# Antibody Fv substitutions against a BrnT family toxin

Target, a bacterial BrnT family toxin: MNIEFDPKKAAGNLKKHGVPFDEAASCLLDPLALARDDPDAGGEVRLVLLGMSHAGRLLTVCYTLRDAETVRLISARKATKKEESYYAQGI

Starting Fv, with heavy (HC) and light (LC) chains each numbered sequentially: VH: QVQLVQSGAEVKKPGASVKVSCKASGYTSTDFIIHWVRQAPGQGLEWMGRIDFEDGETKYAPRLQDRVTMTRDTSTSTVYMELSSLRSEDTAVYYCARFESLLLKDYWGQGTTVTVSS VL: DVVMTQSPLSLPVTLGQPASISCKSSQSLLNTPVQNDLHWFQQRPGQSPRRLIYKVSNRASGVPDRFSGSGSGTDFTLKISRVEAEDVGVYYCMQYLNGQMTFGQGTRLEIK

Co-folded model of the target and the binder:
Amino acid sequence: MNIEFDPKKAAGNLKKHGVPFDEAASCLLDPLALARDDPDAGGEVRLVLLGMSHAGRLLTVCYTLRDAETVRLISARKATKKEESYYAQGI
Amino acid sequence: QVQLVQSGAEVKKPGASVKVSCKASGYTSTDFIIHWVRQAPGQGLEWMGRIDFEDGETKYAPRLQDRVTMTRDTSTSTVYMELSSLRSEDTAVYYCARFESLLLKDYWGQGTTVTVSS
Amino acid sequence: DVVMTQSPLSLPVTLGQPASISCKSSQSLLNTPVQNDLHWFQQRPGQSPRRLIYKVSNRASGVPDRFSGSGSGTDFTLKISRVEAEDVGVYYCMQYLNGQMTFGQGTRLEIK
Repeated sequence: MNIEFDPKKAAGNLKKHGVPFDEAASCLLDPLALARDDPDAGGEVRLVLLGMSHAGRLLTVCYTLRDAETVRLISARKATKKEESYYAQGI
Repeated sequence: QVQLVQSGAEVKKPGASVKVSCKASGYTSTDFIIHWVRQAPGQGLEWMGRIDFEDGETKYAPRLQDRVTMTRDTSTSTVYMELSSLRSEDTAVYYCARFESLLLKDYWGQGTTVTVSS
Repeated sequence: DVVMTQSPLSLPVTLGQPASISCKSSQSLLNTPVQNDLHWFQQRPGQSPRRLIYKVSNRASGVPDRFSGSGSGTDFTLKISRVEAEDVGVYYCMQYLNGQMTFGQGTRLEIK
């Protein structure tokens, strides 16, 4: 699995949300993560993943799939309480 | 212990409606989602839709969205699936289910047989 | 809509022998390079369905390790290493990408 990201966006995301992109990337290894198309993405195809990080936090990670092995990270934040419920139920 | 108990068998004529109930018990919160899945005799499983018990939000299978309505009653911890304009091909066992994927465990109701015959 | 196609539809197996069930989807089920939205259900005669496997290979609580799942993209397999009498029933693959579930037609497993 190859991870890409814009370093400026990674730094901004850390300041805004307190989530490093290396932690966000660890969510992609969560076998129980939920992923859906991002309906608010506008003209860009984006995915939203709800997954457990290696630091034990449930995160919402916005990303794109470049190919079968490459993921580009866009943003990440802590999951909401509603999203925690969706994760537990597998929606 | 989580338990889903469904209403009893129904016999209906074509063109009628049926409303099947699913009562949830053993829960400590109202933060759960109920799926409905049906199975015609000798046939496979068909997902009908789901309802979020907390806010009442629904999503229906596109094939059924014109005829299915799911509702809930928060005071009794009960969800309902109503199917209108019944046809003979709606004869099936109707299941409600709750998924707890984090626990790698699902809960299913016992099934409700609905028979549509003239 | 995603179409799930199983083969075989009927699977007679000698007790104690392995069994293998194929499931193919009409489109890729990849969410990430390592995760696919493919699940396996079992329905024993006269019972409600039961999920055996979450997301390709994660066995549900209480499912014996003789059940295993594999595959990626569009091609998936459920294997039973040694079939037992209690394994008789119908097996379904399922996906719920984008919040809409679809099931395969089912594979009926019977003891010869």

All structures and binding effects described here were computed, not measured.

## The CDR-H3 and CDR-L1 contacts

Round 1 combined HC S101→H with LC L30→R and A60→D. S101 hydrogen-bonded to the backbone of target A88 and Q89, L30 grazed target L65, and A60 had no lasting contact. The complex was predicted to be tighter than with the starting Fv, and this variant became the parent.

H101 lay against target L32, L34 and G90 and bonded to the backbone of L32 and Q89. R30 made only glancing contacts and D60 no steady ones, while LC L97 gained contact with target R36 and D37. Histidine's reach may have helped, but its effect was not isolated.

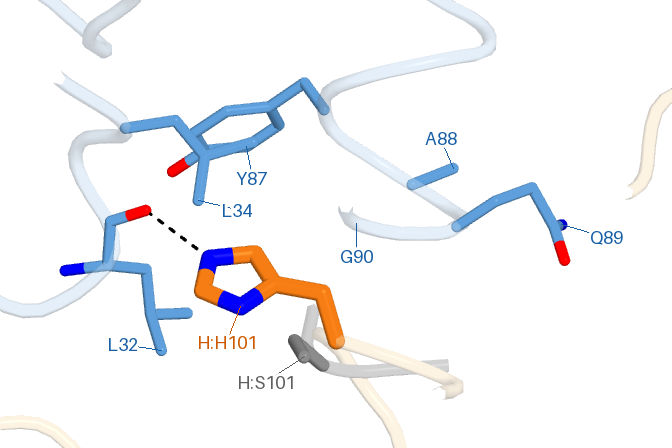
HC S101→H, with the old side chain gray, the new one orange, and target residues including L32, L34 and Q89 blue. The close-ups each come from a single predicted structure, whose polar contacts are dashed; the text goes by what most predictions agree on, which may be fewer bonds.

Round 2 made HC F32→T with LC R30→F and P33→M. F32 brushed target Q89 and R30 brushed L47, L65 and A68, whereas P33 nestled among target M1, L65, A68, E69 and V71. Relative to the parent, the predicted interaction was far weaker. No reliable bound structure emerged, though methionine may have fitted poorly where the compact proline ring had been.

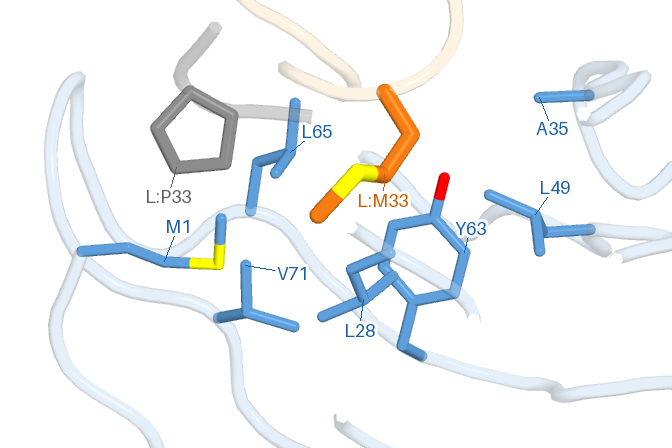
LC P33→M overlaid on the parent's pose, near target M1, L65 and V71.

Round 3 tried HC H101→R, at the contact with target L32 and L34, plus LC R30→M and P33→A, both near target L65. What these produced was much weaker predicted binding. The Fv could not be placed with confidence, so no new contacts explained the loss.

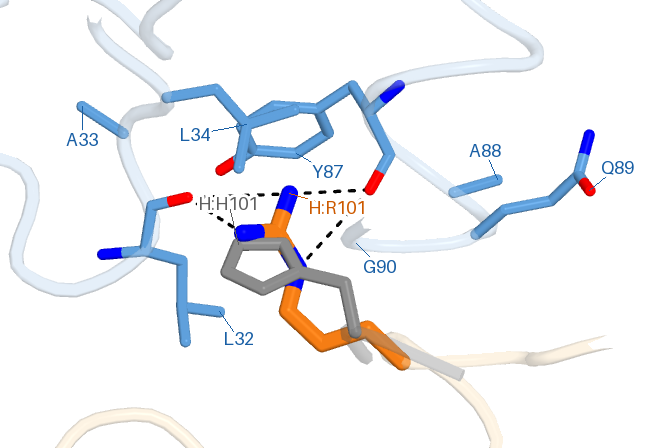
HC H101→R beside target L32, L34 and Q89.

Round 4 paired LC P33→M with HC E57→W and R98→Y. P33 occupied its largely nonpolar niche, E57 skimmed target Y86, and R98 hydrogen-bonded to target Q89. In this binder, the set sharply reduced modelled binding and left the pose uncertain. Replacing P33 was the common thread with the previous two rounds, which made it a suspect.

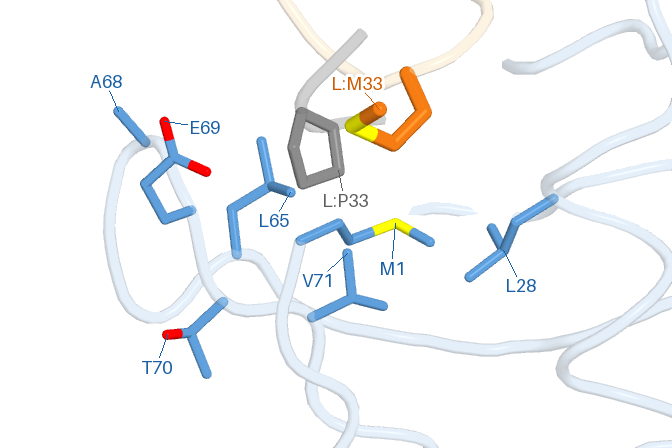
LC P33→M among target M1, L65, A68, E69 and V71.

Round 5 tested HC H101→M alone, replacing the ring that rested on target L32, L34 and G90. Set against the parent, the variant was a weaker predicted binder. Methionine still touched L32 and G90 and kept the backbone bond to Q89, but lost the L34 contact and the hydrogen bond to L32. HC L102 also left target Y87. The nonpolar chain probably gave up histidine's interactions without enough in return.

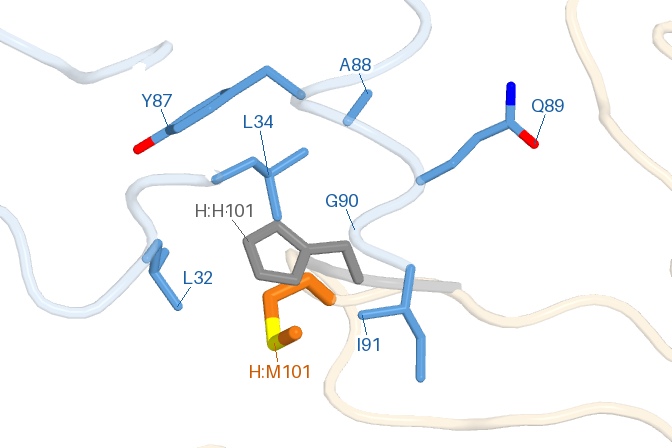
HC H101→M next to target L32, L34 and G90.

Round 6 combined HC I33→T and R98→N with LC L97→D. I33 rested on target Y86, R98 bonded to target Q89, and L97 lay against target R36 while pairing backbones with D37. The complex was likely far looser than with the parent. Without a trustworthy pose, the loss of two hydrophobic side chains was only a possible cause.

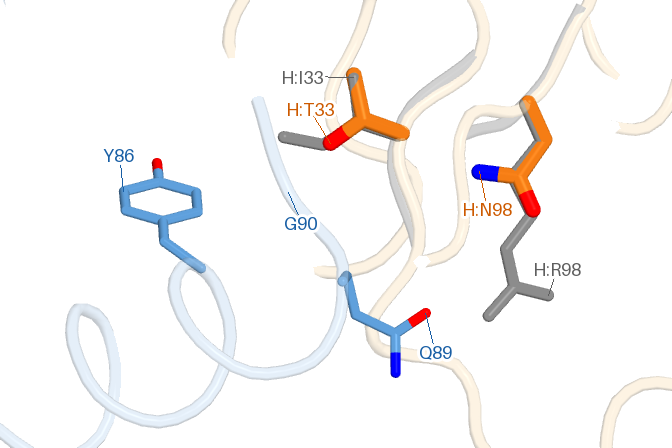
HC I33→T and R98→N overlaid on the parent's pose, near target Y86, Q89 and G90.

Round 7 made only LC Q35→M, where glutamine hydrogen-bonded to the backbone of target D30. The computed interaction was weaker than the parent's. Methionine leaned on target L29 and D30, and HC H35 lost a bond to the backbone of target I91. Nonpolar contact apparently could not make up for an amide that satisfied the target's backbone.

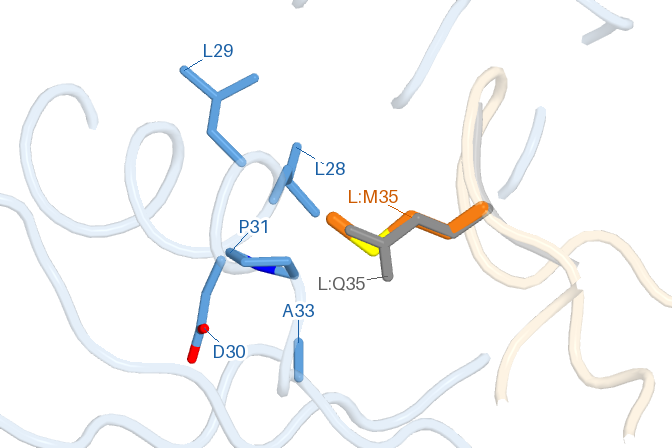
LC Q35→M alongside target L28, L29 and D30.

Round 8 brought together HC H101→P, LC N31→I and LC V34→F. H101 spanned target L32, L34 and G90, N31 touched target A35 and bonded through its backbone to Y63, and V34 just reached target M1. The result was tighter predicted binding, and this became the parent.

P101 sat on target Q89 and G90, I31 kept asparagine's contacts, and F34 settled against M1. Since proline gave up histidine's hydrogen bonds, added hydrophobic surface in CDR-L1 may have outweighed a cost in CDR-H3, though the three effects were not separated.

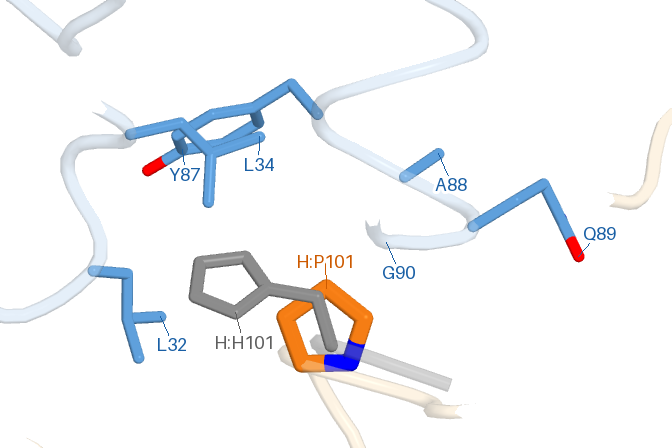
HC H101→P near target L32, Q89 and G90.

## The light-chain face and its neighbors

Round 9 introduced LC R30→Y, P33→Y and F34→Y. In this parent, R30 lay along target L65 and A68, P33 met target M1, A68, E69 and V71, and F34 covered M1. These substitutions greatly reduced predicted binding. No dependable pose resulted, and three neighboring tyrosines may simply have been too bulky.

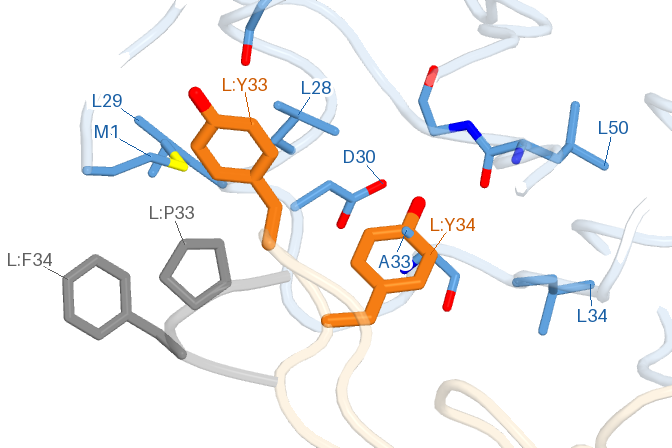
LC P33→Y and F34→Y overlaid on the parent's pose, near target M1, L28 and L29.

Round 10 made LC R30→L, Q35→N and Y96→F. R30 contacted target L65 and A68, Q35 bonded to the backbone of target L28 and D30, and Y96 touched target R36 and I91. The variant was a far weaker predicted binder than the parent.

Each replacement kept only part of its footprint: L30 held A68, N35 held D30, and F96 held I91. LC F34 picked up target L29, but that apparently did not offset the shorter reach of the new side chains.

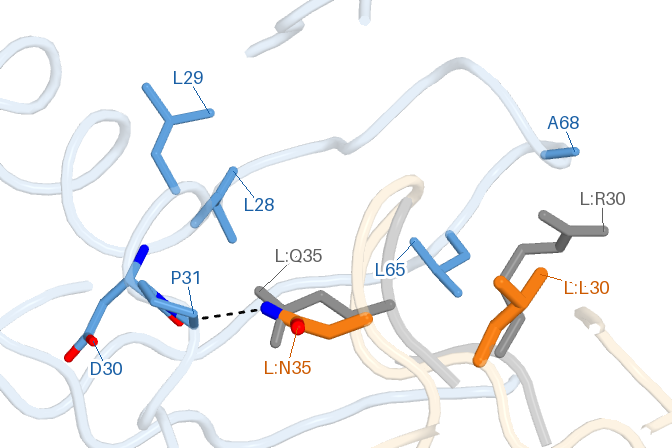
LC Q35→N and R30→L with target L28, D30, L65 and A68.

Round 11 combined HC Y27→N with LC L97→P and G99→D. Y27 had no steady contact, G99 grazed target R36, and L97 rested on target A35 and R36 with a backbone bond to D37. The modelled complex was much looser than the parent's.

P97 scarcely reached A35, neither N27 nor D99 engaged the target, and LC Y96 lost R36. Proline lacks a backbone NH and restricts loop shape, so it plausibly disrupted the pairing with this target strand.

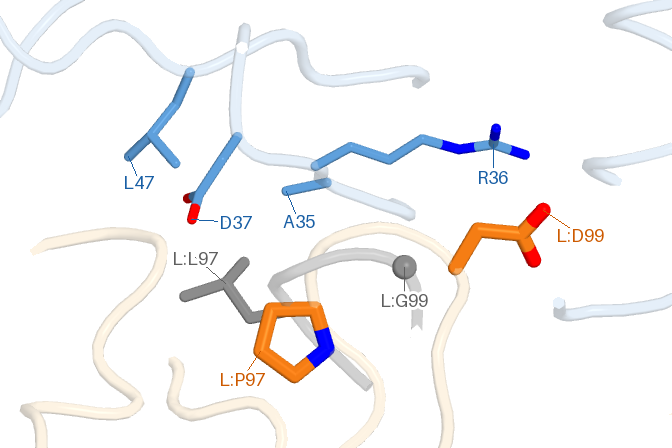
LC L97→P and G99→D beside target A35, R36 and D37.

Round 12 tried HC F99→W with LC T32→I and K55→G. F99 touched target I91, T32 touched target L28, and K55 bonded to the backbone of target P31 and A33. Relative to the parent, the expected interaction was far weaker. The binding geometry was unresolved, leaving both crowding and the loss of lysine's bonds as candidates.

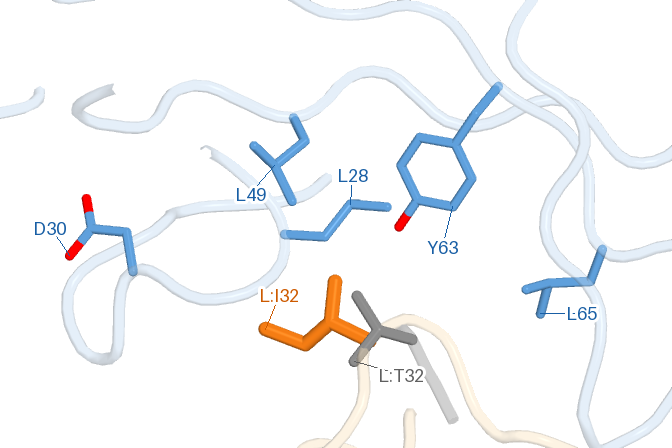
LC T32→I near target L28, L49 and Y63.

Round 13 made HC L102→D with LC I31→F and Y96→K. L102 skimmed target L32, Y87 and A88, I31 sat on target A35, and Y96 met target R36 and I91. What came out was essentially unaltered predicted binding, so the parent stayed.

F31 kept A35 and the backbone bond to target Y63, and added L49. D102 and K96 had no steady contacts, and several other LC contacts slipped. A gain at position 31 may have balanced those losses, or the lost contacts may have mattered little.

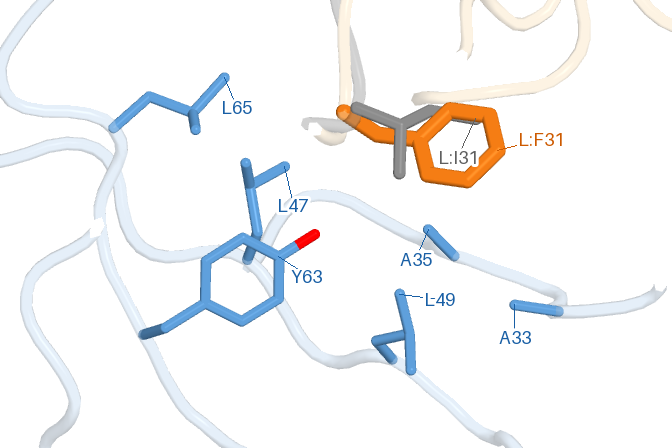
LC I31→F among target A35, L49 and Y63.

Round 14 combined LC I31→N, P33→A and Q35→M, changing residues that contacted target A35, the niche by V71, and the L28 and D30 backbone, respectively. In this binder, they cut predicted binding severely, with no credible pose. Q35→M had been unfavorable alone, and reduced nonpolar contact at the other two positions may have compounded it.

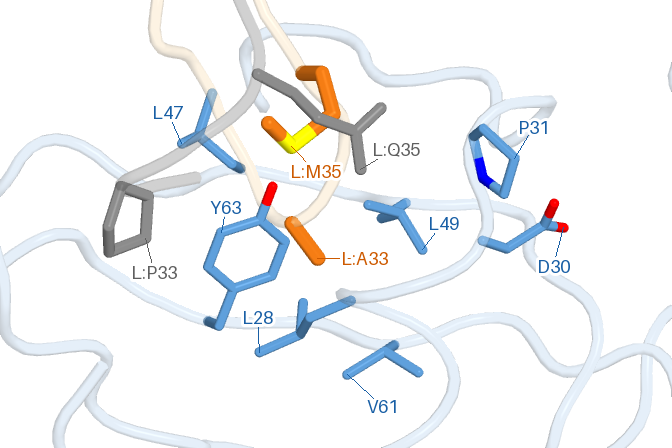
LC P33→A and Q35→M overlaid on the parent's pose, near target L28, D30 and Y63.

Round 15 introduced HC E100→N with LC P33→R and L97→N. E100 brushed target A88 and Q89, P33 sat by target M1 and V71, and L97 covered target A35 and R36. Against the parent, this was a much weaker binder in the prediction. Its placement was uncertain, but polar residues at two packing positions seemed a likely burden.

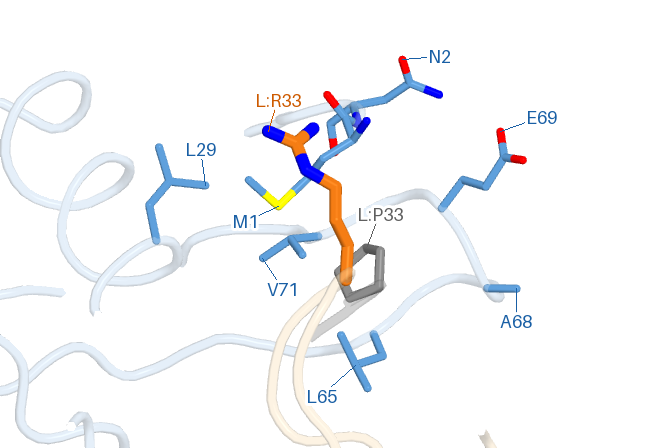
LC P33→R overlaid on the parent's pose, near target M1, E69 and V71.

Round 16 made LC T32→Y, F34→M and L97→K, at the contacts with target L28, M1 and the A35–D37 strand, respectively. The complex was expected to be far looser than the parent's. No clear binding mode was found, although lysine beside target R36 could have been repelled.

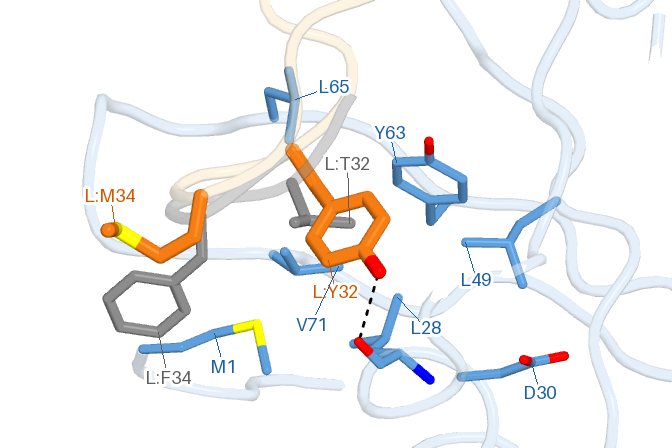
LC T32→Y and F34→M with target M1, L28 and Y63.

Round 17 tested LC L97→Y alone, replacing the leucine that lay on target A35 and R36 and paired with D37. The substitution made the predicted interaction far weaker than the parent's, and the Fv had no reliable pose. Changing this position was thus enough by itself. Together with the aspartate, proline, asparagine and lysine variants, this suggested a need for leucine's size and aliphatic character.

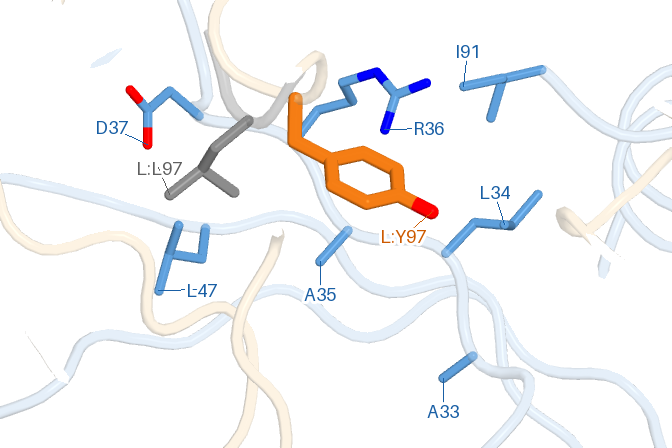
LC L97→Y overlaid on the parent's pose, beside target A35, R36 and D37.

## CDR-H3 and the target's C-terminus

Round 18 made the single substitution HC P101→S, where proline rested on target Q89 and G90. It produced tighter predicted binding and was kept.

S101 formed a backbone-to-backbone hydrogen bond with target A88, and HC E100 gained one with Q89. The HC D31 backbone also bonded to target S85, and LC F34 reached target L29. Restoring the backbone NH and some flexibility probably let the loop pair with the end of the target helix.

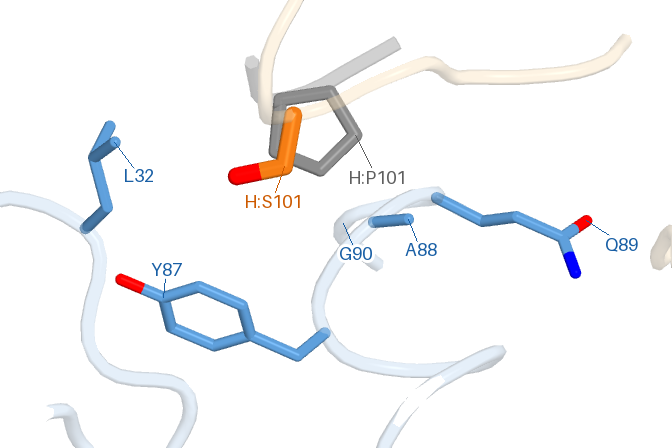
HC P101→S next to target A88, Q89 and G90.

## What the target surface wants

The round 18 variant was the best overall, with predicted binding far stronger than at the start. It carried LC L30→R, N31→I, V34→F and A60→D, while HC 101 had returned to serine.

Final Fv: VH: QVQLVQSGAEVKKPGASVKVSCKASGYTSTDFIIHWVRQAPGQGLEWMGRIDFEDGETKYAPRLQDRVTMTRDTSTSTVYMELSSLRSEDTAVYYCARFESLLLKDYWGQGTTVTVSS VL: DVVMTQSPLSLPVTLGQPASISCKSSQSLRITPFQNDLHWFQQRPGQSPRRLIYKVSNRDSGVPDRFSGSGSGTDFTLKISRVEAEDVGVYYCMQYLNGQMTFGQGTRLEIK

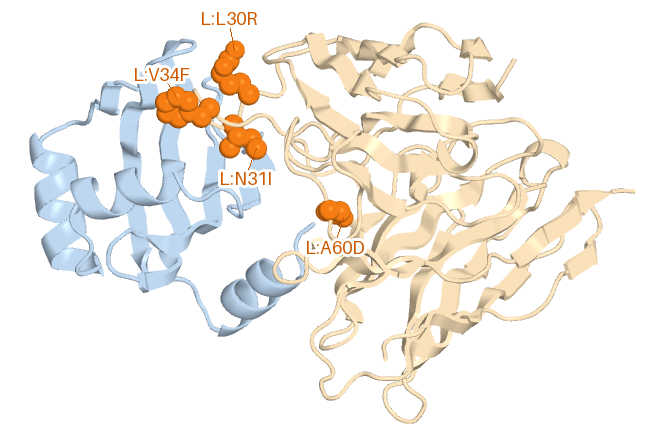
The whole final complex, with the target pale blue, the binder pale orange, and side chains that differ from the start as orange spheres.

The predictions most clearly favored three features, each tested by a single substitution. These were leucine at LC 97 against target R36 and D37, a hydrogen-bonding glutamine at LC 35 for the target L28 and D30 backbone, and a hydrogen-bonding residue at HC 101. There, serine beat proline and histidine beat methionine, but serine and histidine were never compared alone.

They also favored a compact proline at LC 33, by target M1 and V71. Every variant lacking it fared far worse, although all carried other substitutions. Hydrophobic residues at LC 31 and 34, facing target A35 and M1, and a long arginine at LC 30 along target L65 and A68 were likewise supported only in combinations. HC D52, E54 and D55 formed salt bridges with target K82 in both the starting and final models, but were never varied.

On this evidence, the predictions argued against replacing LC P33 or L97, trading hydrogen bonds to the target's backbone for methionine packing, and leaving proline at HC 101, where a free backbone could pair with target A88.